# Side-chain replacements in a minibinder against kynurenine formamidase

The target was a bacterial kynurenine formamidase, represented by this sequence: MENPISFFKNRKIIDITGELENNLWGYYSLPGMEKVVPPVEISTVATVENQGFFASKILVSTISGTYLEAGSHVLTKGNNLDRHSLNQCILPAKVIQLPNQKPKALISVDLLAQFAPEINPGDALLIGTGWDHQWNKPGFVLDSPNLERKALQWIIDKKIALLGVDLTCIEASWSEDDEETKGSLLSSLFESGALLLAPIVNVRSISQKEGILLALPMKVKGTSGAPVRAIFLE

The starting design was a minibinder of 76 residues: SAALAYELDTLQSQINFAKKMLRRVEKKRAENAGSDVPEEYKQMAADNAEALRNGIVDVKAEYRRTLRRYRAAGGQ

Folding the sequences together gives this model.
């Protein structure tokens, strides 16, 4: 077995994490959400000149930036993220690179299947749509493409452990869906036991169809999700 | 104008989002009615539902104002 340092040196490390910053996109700007989902706030609390050290305060919600989400996000009896093993955060990963999707595009089974490599049970699946080009630009949240329900079911049937998308989420305000009878796309994903990693960025920089995902969240007690630093090793 | 058409589309998307969230909150409230879920959680859910209802009312009012401007500018 290759020693750990040579293993990493022999692989390209691709950072698929969006940058946290002041004025970042967020759900706080949507009607009725400001009191529920605060914006990202980053402020300096000490400087070398005034206090002899530099320090900052960071305020995030658990659905800010690139985050990892578990079933308690939408399922009453779902597990919080801290109940999930890190073995579900360090995974063999498969990558679907789609053509650039237009705002509000609905992604079909046929489109996924056309570009998918072989996907094995327990894999992470990363889907690149080009939507990350809209990161922190107008329409990032409200105009995001989404998966058809059948497309999500096709993904779930692969028995993946983690779904990563450069979509803002797998829910979209513009899409019509019979959520009352069939549940939300989020609830369907989480009922399968999979985690959600979204939104990711730089998926276009991944050149291979398979590699290793490390999606290591902040270690936070009792939350459904947390901000993450996500990388892909190829 | 194209700008007013985009504003209308954006406002409709905001309404649709808030309605979806409201349905989820109300479903949870119904599921938790009569259960042993802590009362502070039930109150938080009630407050969230109210905020969503008020947000929908506000955005619908803005949608109607924007629609009048769009039609006055020759929109359909």
């Amino acid at each position: 077995m290759e020693n750990p340092i040579s293993f990493f040196k022999n692989r390209k490390i691709i950072d698929i994490t969006g940058e946290l910053e002041n004025n970042l996109w967020g759900y706080y700007s949507l009607p009725g959400m400001e009191k529920v989902v605060p914006p990202v706030e980053i402020s300096t609390v000490a400087t070398v000149e005034n206090q002899g050290f530099f320090a900052s305060k960071i305020l995030v919600s658990t659905i800010s930036g690139t985050y990892l989400e578990a079933g308690s996000h939408v399922l009453t009896k779902g597990n919080n993220l801290d109940r999930h093993s890190l073995n579900q955060c360090i995974l063999p990963a498969k990558v679907i690179q789609l053509p650039n999707q237009k705002p509000k595009a609905l992604i079909s089974v046929d489109l996924l299947a056309q570009f998918a490599p072989e996907i094995n049970p327990g894999d992470a699946l990363l889907i690149g749509t080009g939507w990350d080009h809209q990161w922190n630009k107008p329409g990032f949240v409200l105009d995001s493409p989404n998966l058809e329900r059948k497309a999500l079911q096709w993904i779930i049937d692969k028995k993946i452990a983690l779904l990563g998308v450069d979509l803002t989420c797998i829910e979209a305000s513009w899409s019509e869906d019979d959520e009352e009878t069939k549940g939300s796309l989020l609830s369907s994903l989480f009922e399968s036991g999979a985690l959600l990693l979204a939104p990711i960025v730089n998926v276009r920089s991944i050149s291979q169809k398979e590699g290793i995902l490390l999606a290591l969240p902040m270690k936070v007690k009792g939350t459904s999700g947390a901000p993450v630093r996500a990388i892909f090793l190829e | 104008s194209a700008a007013l058409a985009y504003e209308l589309d954006t406002l409709q998307s905001q309404i649709n989002f808030a309605k979806k969230m409201l349905r989820r909150v109300e479903k949870k409230r119904a599921e938790n009615a009569g259960s042993d879920v802590p009362e502070e959680y039930k109150q938080m859910a009630a407050d969230n539902a109210e905020a969503l209802r008020n947000g929908i009312v506000d955005v619908k009012a803005e949608y109607r104002r924007t629609l009048r401007r769009y039609r006055a500018a020759g929109g359909q």

The site was made of target loops and combined a nonpolar patch (Leu30, Pro31, Met33) with charged residues, including Lys104 and an acidic stretch beginning at Glu171. Helix 1 of the binder ran across these loops, while helix 2 approached target Pro31. All structures and binding effects described here were predicted by computation, and none was measured.

Each variant was built on the best design so far, called the reference, and compared with it. Replacements always refer to the binder.

## The binder face around target Pro31

The variant p.Gln14Arg/p.Ala18Lys/p.Leu52Met greatly decreased predicted affinity. Binder Gln14 and Ala18, in helix 1, had rested against target Pro31, which Leu52 grazed from helix 2. No reliable complex emerged. Long cationic side chains may have suited the proline poorly, but no single replacement could be blamed.

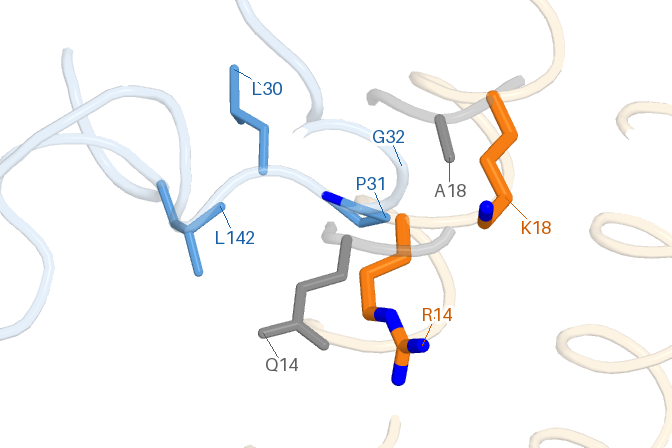
Replacements p.Gln14Arg/p.Ala18Lys near target Leu30, Pro31 and Gly32, with old side chains in gray, new ones in orange and target residues in blue. The close-ups each come from a single predicted structure, whose polar contacts are dashed; the description keeps to bonds found in a majority of the models.

For p.Gln14His/p.Arg24Phe/p.Ala51Thr, the predicted effect was strongly negative, and the binding mode was uncertain. Binder Arg24 had formed salt bridges with target Glu171 and Glu179, which phenylalanine cannot do. That loss could not be separated from the changes beside target Pro31 and Gly32.

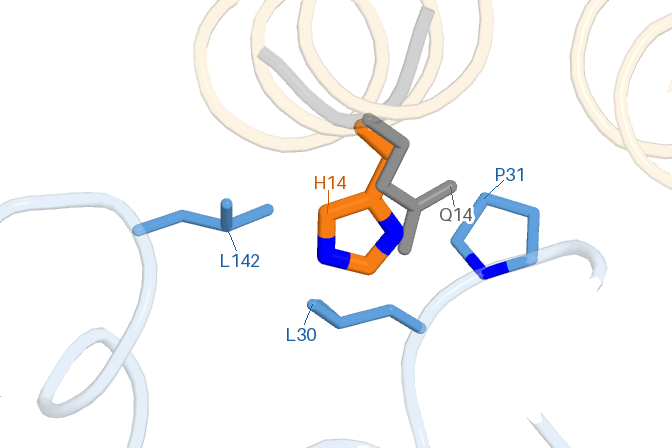
Replacement p.Gln14His beside target Leu30, Pro31 and Leu142.

On its own, p.Phe17Lys sharply reduced predicted binding. The binder's aromatic ring had lain against target Leu30 and Met33, and with lysine the binder could not be placed with confidence. The likely cause was the cost of putting a charge on a hydrophobic surface.

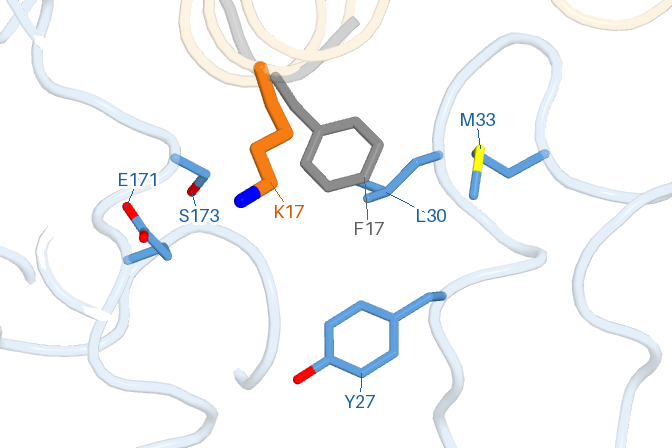
Replacement p.Phe17Lys among target Tyr27, Leu30 and Met33.

Predicted affinity increased with p.Gly55Ala. Glycine in helix 2 had only skimmed target Pro31 and Gly32, whereas the alanine methyl group settled against the proline ring. Binder Ser13 also gained contact with target Trp174, and binder Asn16 hydrogen-bonded to that residue's backbone. Alanine probably filled a small gap and may have steadied the helix. This variant became the reference.

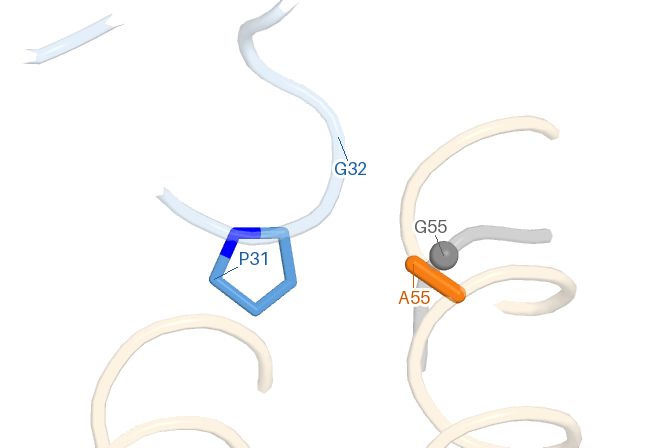
Replacement p.Gly55Ala beside target Pro31 and Gly32.

The replacement p.Ala18Gln caused a large decrease in predicted affinity. Where alanine had made only marginal contact, glutamine formed a hydrogen bond to the backbone of target Pro31. However, binder Gln14 and Phe17 lost their packing against that proline, and binder Arg23 lost a salt bridge to target Glu180. The longer side chain seemed to gain its bond by displacing its neighbours.

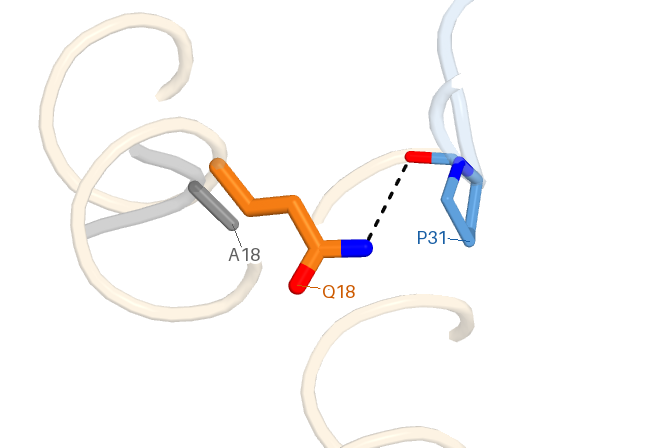
Replacement p.Ala18Gln next to target Pro31.

With p.Gln14Tyr, predicted binding was reduced. Tyrosine kept the glutamine's contacts with target Pro31 and Leu142 and also reached Leu30, so the contacts did not explain the decline.

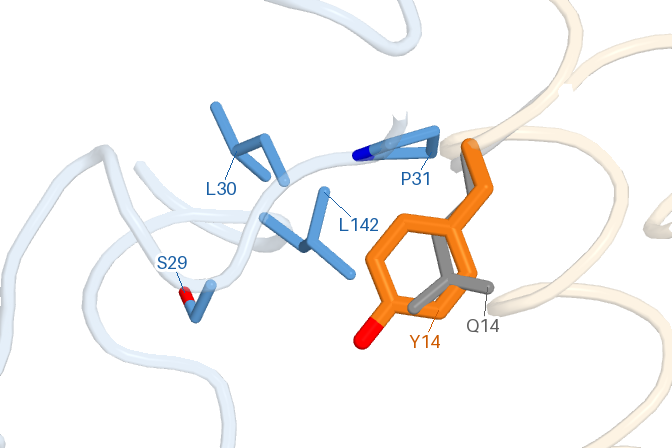
Replacement p.Gln14Tyr with target Leu30, Pro31 and Leu142.

## Polar positions of helix 1 and the face of helix 2

The combination p.Asp9Tyr/p.Ser13Val/p.Ala55Tyr had a strongly negative predicted effect and gave no dependable complex. It removed the groups through which binder Asp9 and Ser13 had made a salt bridge and a hydrogen bond, respectively, to target Lys104. It also put a large ring where alanine had fitted against target Pro31. Either change could have been harmful.

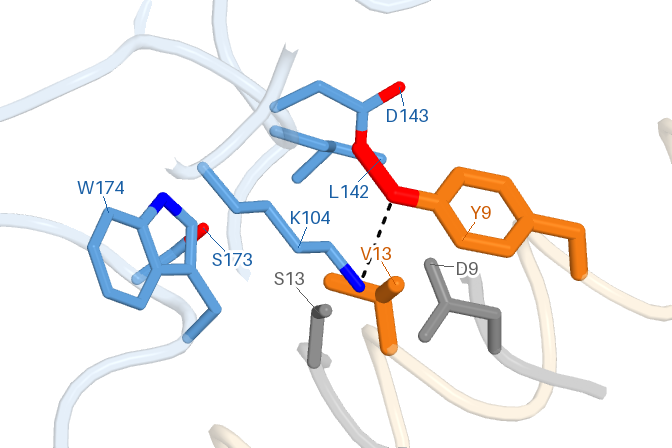
Replacements p.Asp9Tyr/p.Ser13Val near target Lys104, Asp143 and Trp174.

Predicted affinity decreased steeply for p.Gln14Met/p.Arg24Asn/p.Ala55His, whose position on the target remained unresolved. The short, neutral asparagine could not reproduce the salt bridges of binder Arg24, and histidine may have crowded target Pro31. The contribution of methionine was unknown.

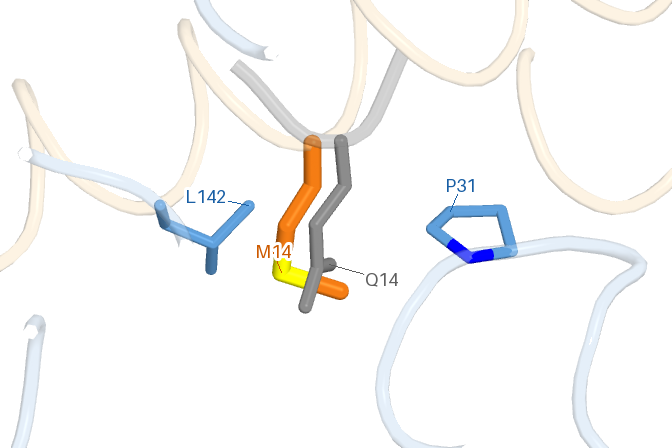
Replacement p.Gln14Met beside target Pro31 and Leu142.

The variant p.Ser13Ile/p.Asn16Tyr/p.Lys20Val greatly reduced predicted binding. The original side chains had hydrogen-bonded to target Lys104 and to the backbone of target Ala172, Trp174 and Ser175. Isoleucine and tyrosine offered only packing, and valine scarcely reached the loop. New contacts from binder Asp9 and Thr10 did not compensate, suggesting that this surface favored the original hydrogen-bonding groups.

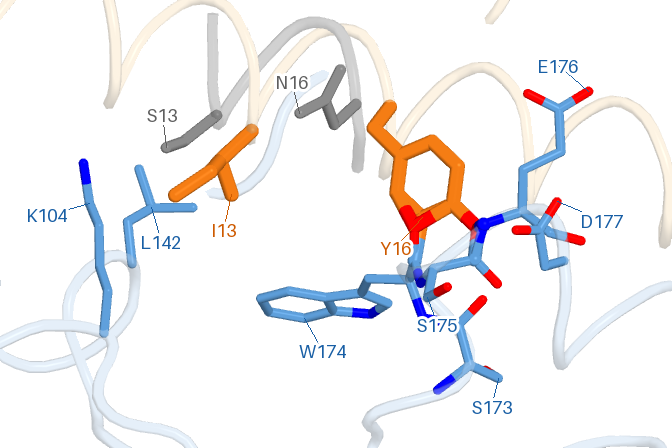
Replacements p.Ser13Ile/p.Asn16Tyr with target Lys104, Trp174 and Ser175.

A large decrease in predicted affinity followed p.Ala18Gln/p.Leu52Phe/p.Ala55Tyr. All three enlarged side chains around target Pro31, and no credible binding mode was found. Crowding was a plausible cause, although glutamine at binder position 18 had already been very unfavorable alone.

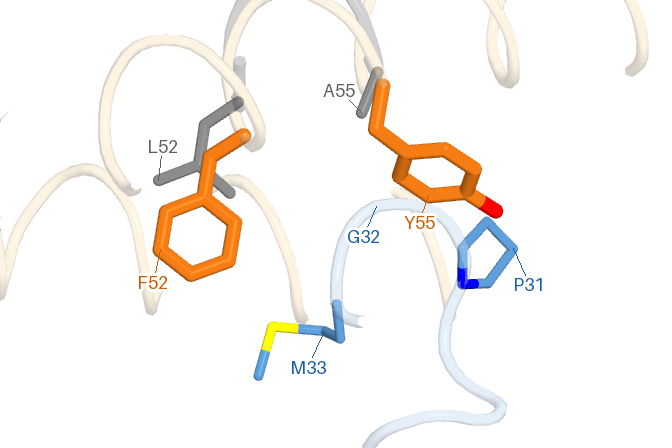
Replacements p.Leu52Phe/p.Ala55Tyr near target Pro31, Gly32 and Met33.

## The surface around target Met33 and the acidic loop

The variant p.Glu7Arg/p.Tyr41Glu/p.Asn48His greatly increased predicted affinity. Binder Asn48, in helix 2, had made no lasting contact, but histidine hydrogen-bonded to the backbone of target Gly32 and lay against target Met33 and Val36. Binder Asn16, Met21 and Leu52 gained packing with target Ser175, Met33 and Gly32, respectively, although binder Gln14 lost touch with target Leu142 and binder Arg23 with target Glu180.

Binder positions 7 and 41 had no persistent target contact before or after. Histidine was therefore the most visible explanation, but its share of the gain was not isolated. All three replacements were carried into the new reference, alongside Ala55.

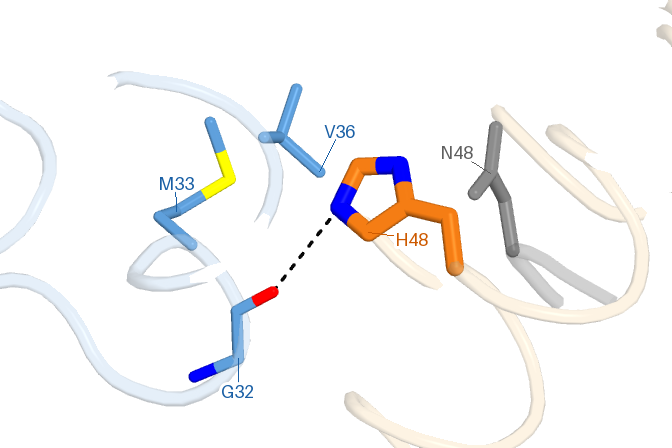
Replacement p.Asn48His with target Gly32, Met33 and Val36.

The predicted effect of p.Asn16Glu/p.Met21Glu/p.Arg24Met was strongly negative. Binder position 16 lost its hydrogen bond to the backbone of target Trp174, and position 24 lost its salt bridge to target Glu171. Binder Glu21 still touched target Met33, but brought a charge to a nonpolar contact. Making helix 1 more negative probably also worked against it beside the acidic loop.

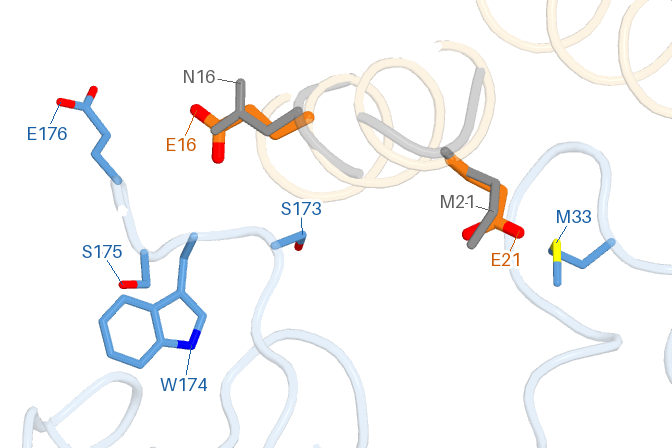
Replacements p.Asn16Glu/p.Met21Glu near target Met33, Trp174 and Glu176.

## Both helices along the loop from target Pro31 to Val36

Predicted binding was severely reduced by p.Val59Trp. Valine in helix 2 had just brushed target Pro31, and tryptophan left the complex without a trustworthy arrangement. Light contact apparently did not mean that there was room for an indole ring.

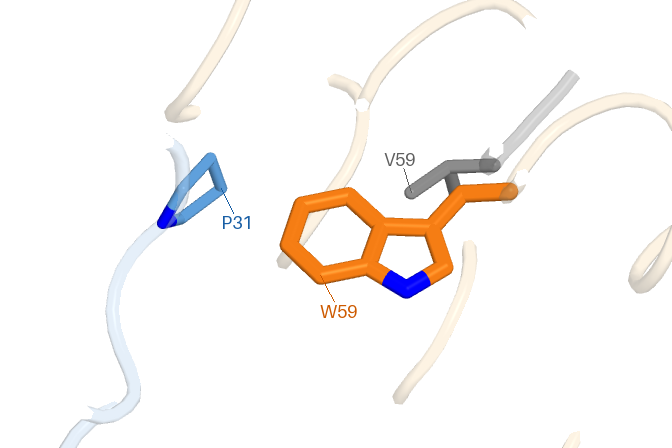
Replacement p.Val59Trp beside target Pro31.

The replacement p.His48Phe decreased predicted affinity. Phenylalanine preserved the packing with target Met33 and Val36 but could not hydrogen-bond to target Gly32, and binder Asn16 and Met21 lost packing elsewhere. The comparison suggested that the polar nitrogens of histidine supplied something that a purely hydrophobic ring could not.

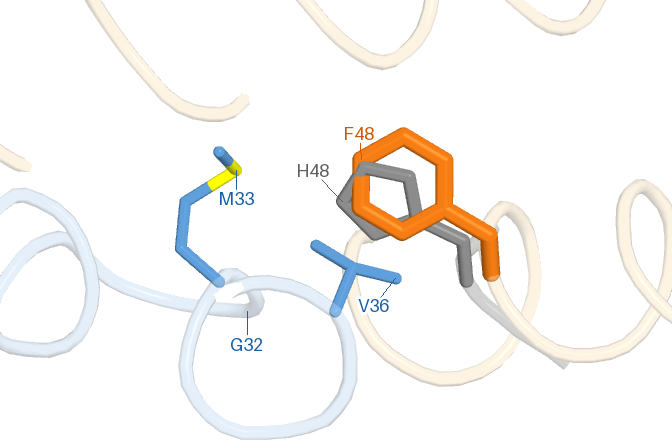
Replacement p.His48Phe with target Gly32, Met33 and Val36.

The reversion p.Ala55Gly had a negative predicted effect. Contact with target Pro31 became marginal, and binder Ser13 and Asn16 lost the interactions with target Trp174 that had appeared with alanine. The methyl group was thus favored in both backgrounds, perhaps because it helped to seat the whole binder.

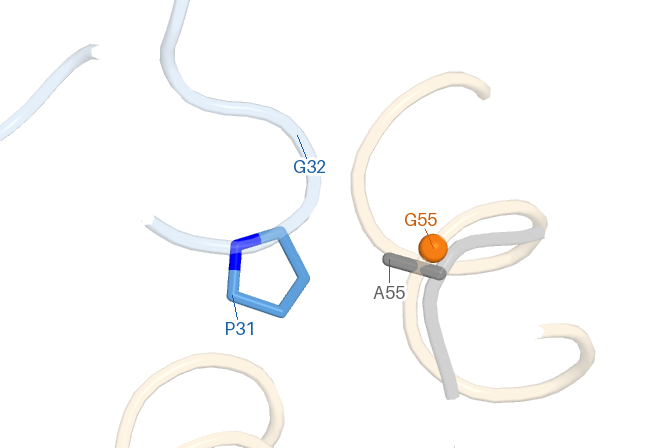
Replacement p.Ala55Gly beside target Pro31 and Gly32.

With p.Leu52Arg, predicted affinity decreased sharply. Leucine had rested on target Gly32, whereas arginine made only glancing contact with Gly32 and Met33. Binder Asn16 and Met21 again lost packing. A compact nonpolar side chain probably covered the glycine better than a long, charged one.

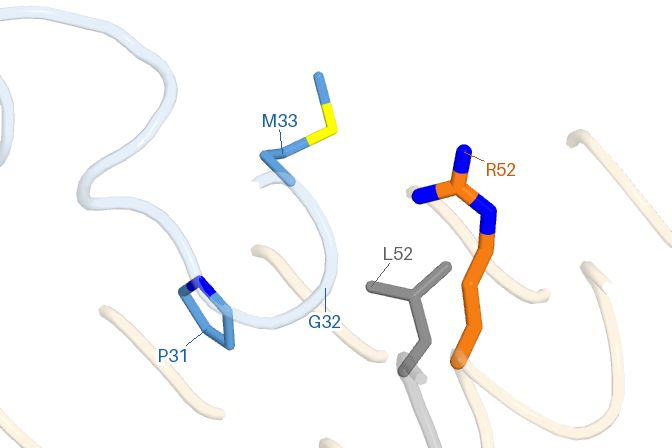
Replacement p.Leu52Arg near target Pro31, Gly32 and Met33.

For p.Ala18Leu/p.Lys27Arg/p.Asn32Ala, predicted binding was greatly reduced. Leucine still touched target Pro31, but binder Phe17 no longer did, and binder Ser13 and Asn16 lost packing with target Trp174 and Ser175. Binder positions 27 and 32 had no stable target contact in either form. Excess bulk at position 18 would agree with the glutamine result, although this variant did not isolate it.

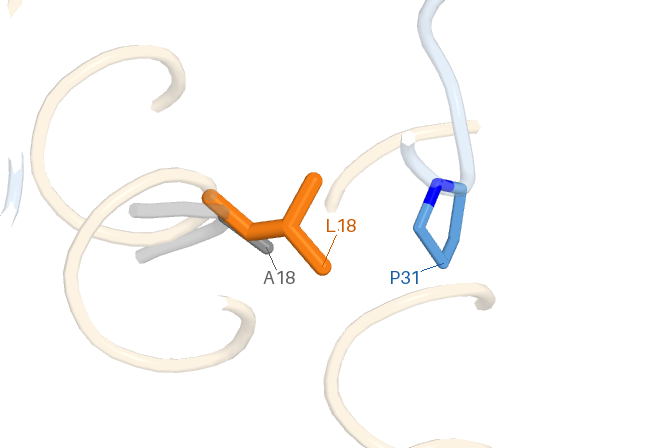
Replacement p.Ala18Leu next to target Pro31.

## The interface as a whole

The best design carried p.Glu7Arg/p.Tyr41Glu/p.Asn48His/p.Gly55Ala. Its interface was modelled with confidence, and its predicted binding was greatly improved over the start.

Its sequence was: SAALAYRLDTLQSQINFAKKMLRRVEKKRAENAGSDVPEEEKQMAADHAEALRNAIVDVKAEYRRTLRRYRAAGGQ

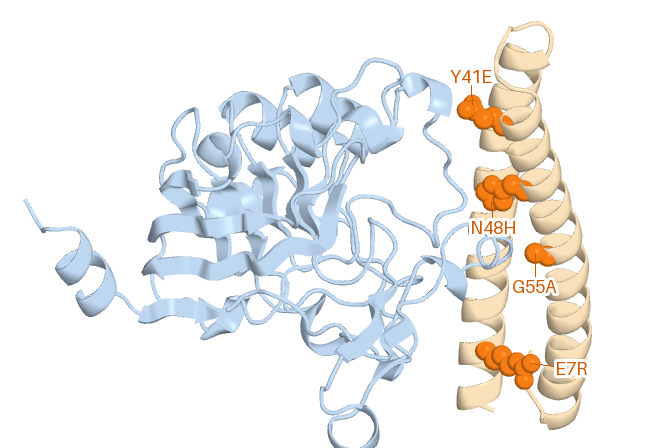
The final complex, with the target in pale blue, the binder in pale orange and side chains that differ from the start as orange spheres.

The predictions favored a close fit around the target loop from Leu30 to Val36. On the binder, this meant aromatic Phe17, nonpolar Met21 and Leu52, glutamine over tyrosine at position 14, and alanine at positions 18 and 55. Position 48 did best with histidine, which both packed and hydrogen-bonded to the target backbone.

Elsewhere they favored polar partners, although this evidence came from combined replacements. Binder Asp9 and Ser13 engaged target Lys104, binder Asn16 and Lys20 bonded to the backbone of the acidic loop, and binder Arg23 and Arg24 paired with target Asp178 and Glu171. The predictions argued against positive charge at binder positions 17 and 52, against bulk at positions 18, 59 and probably 55, and against giving the acidic loop hydrophobic or acidic partners in place of hydrogen-bond donors and cations.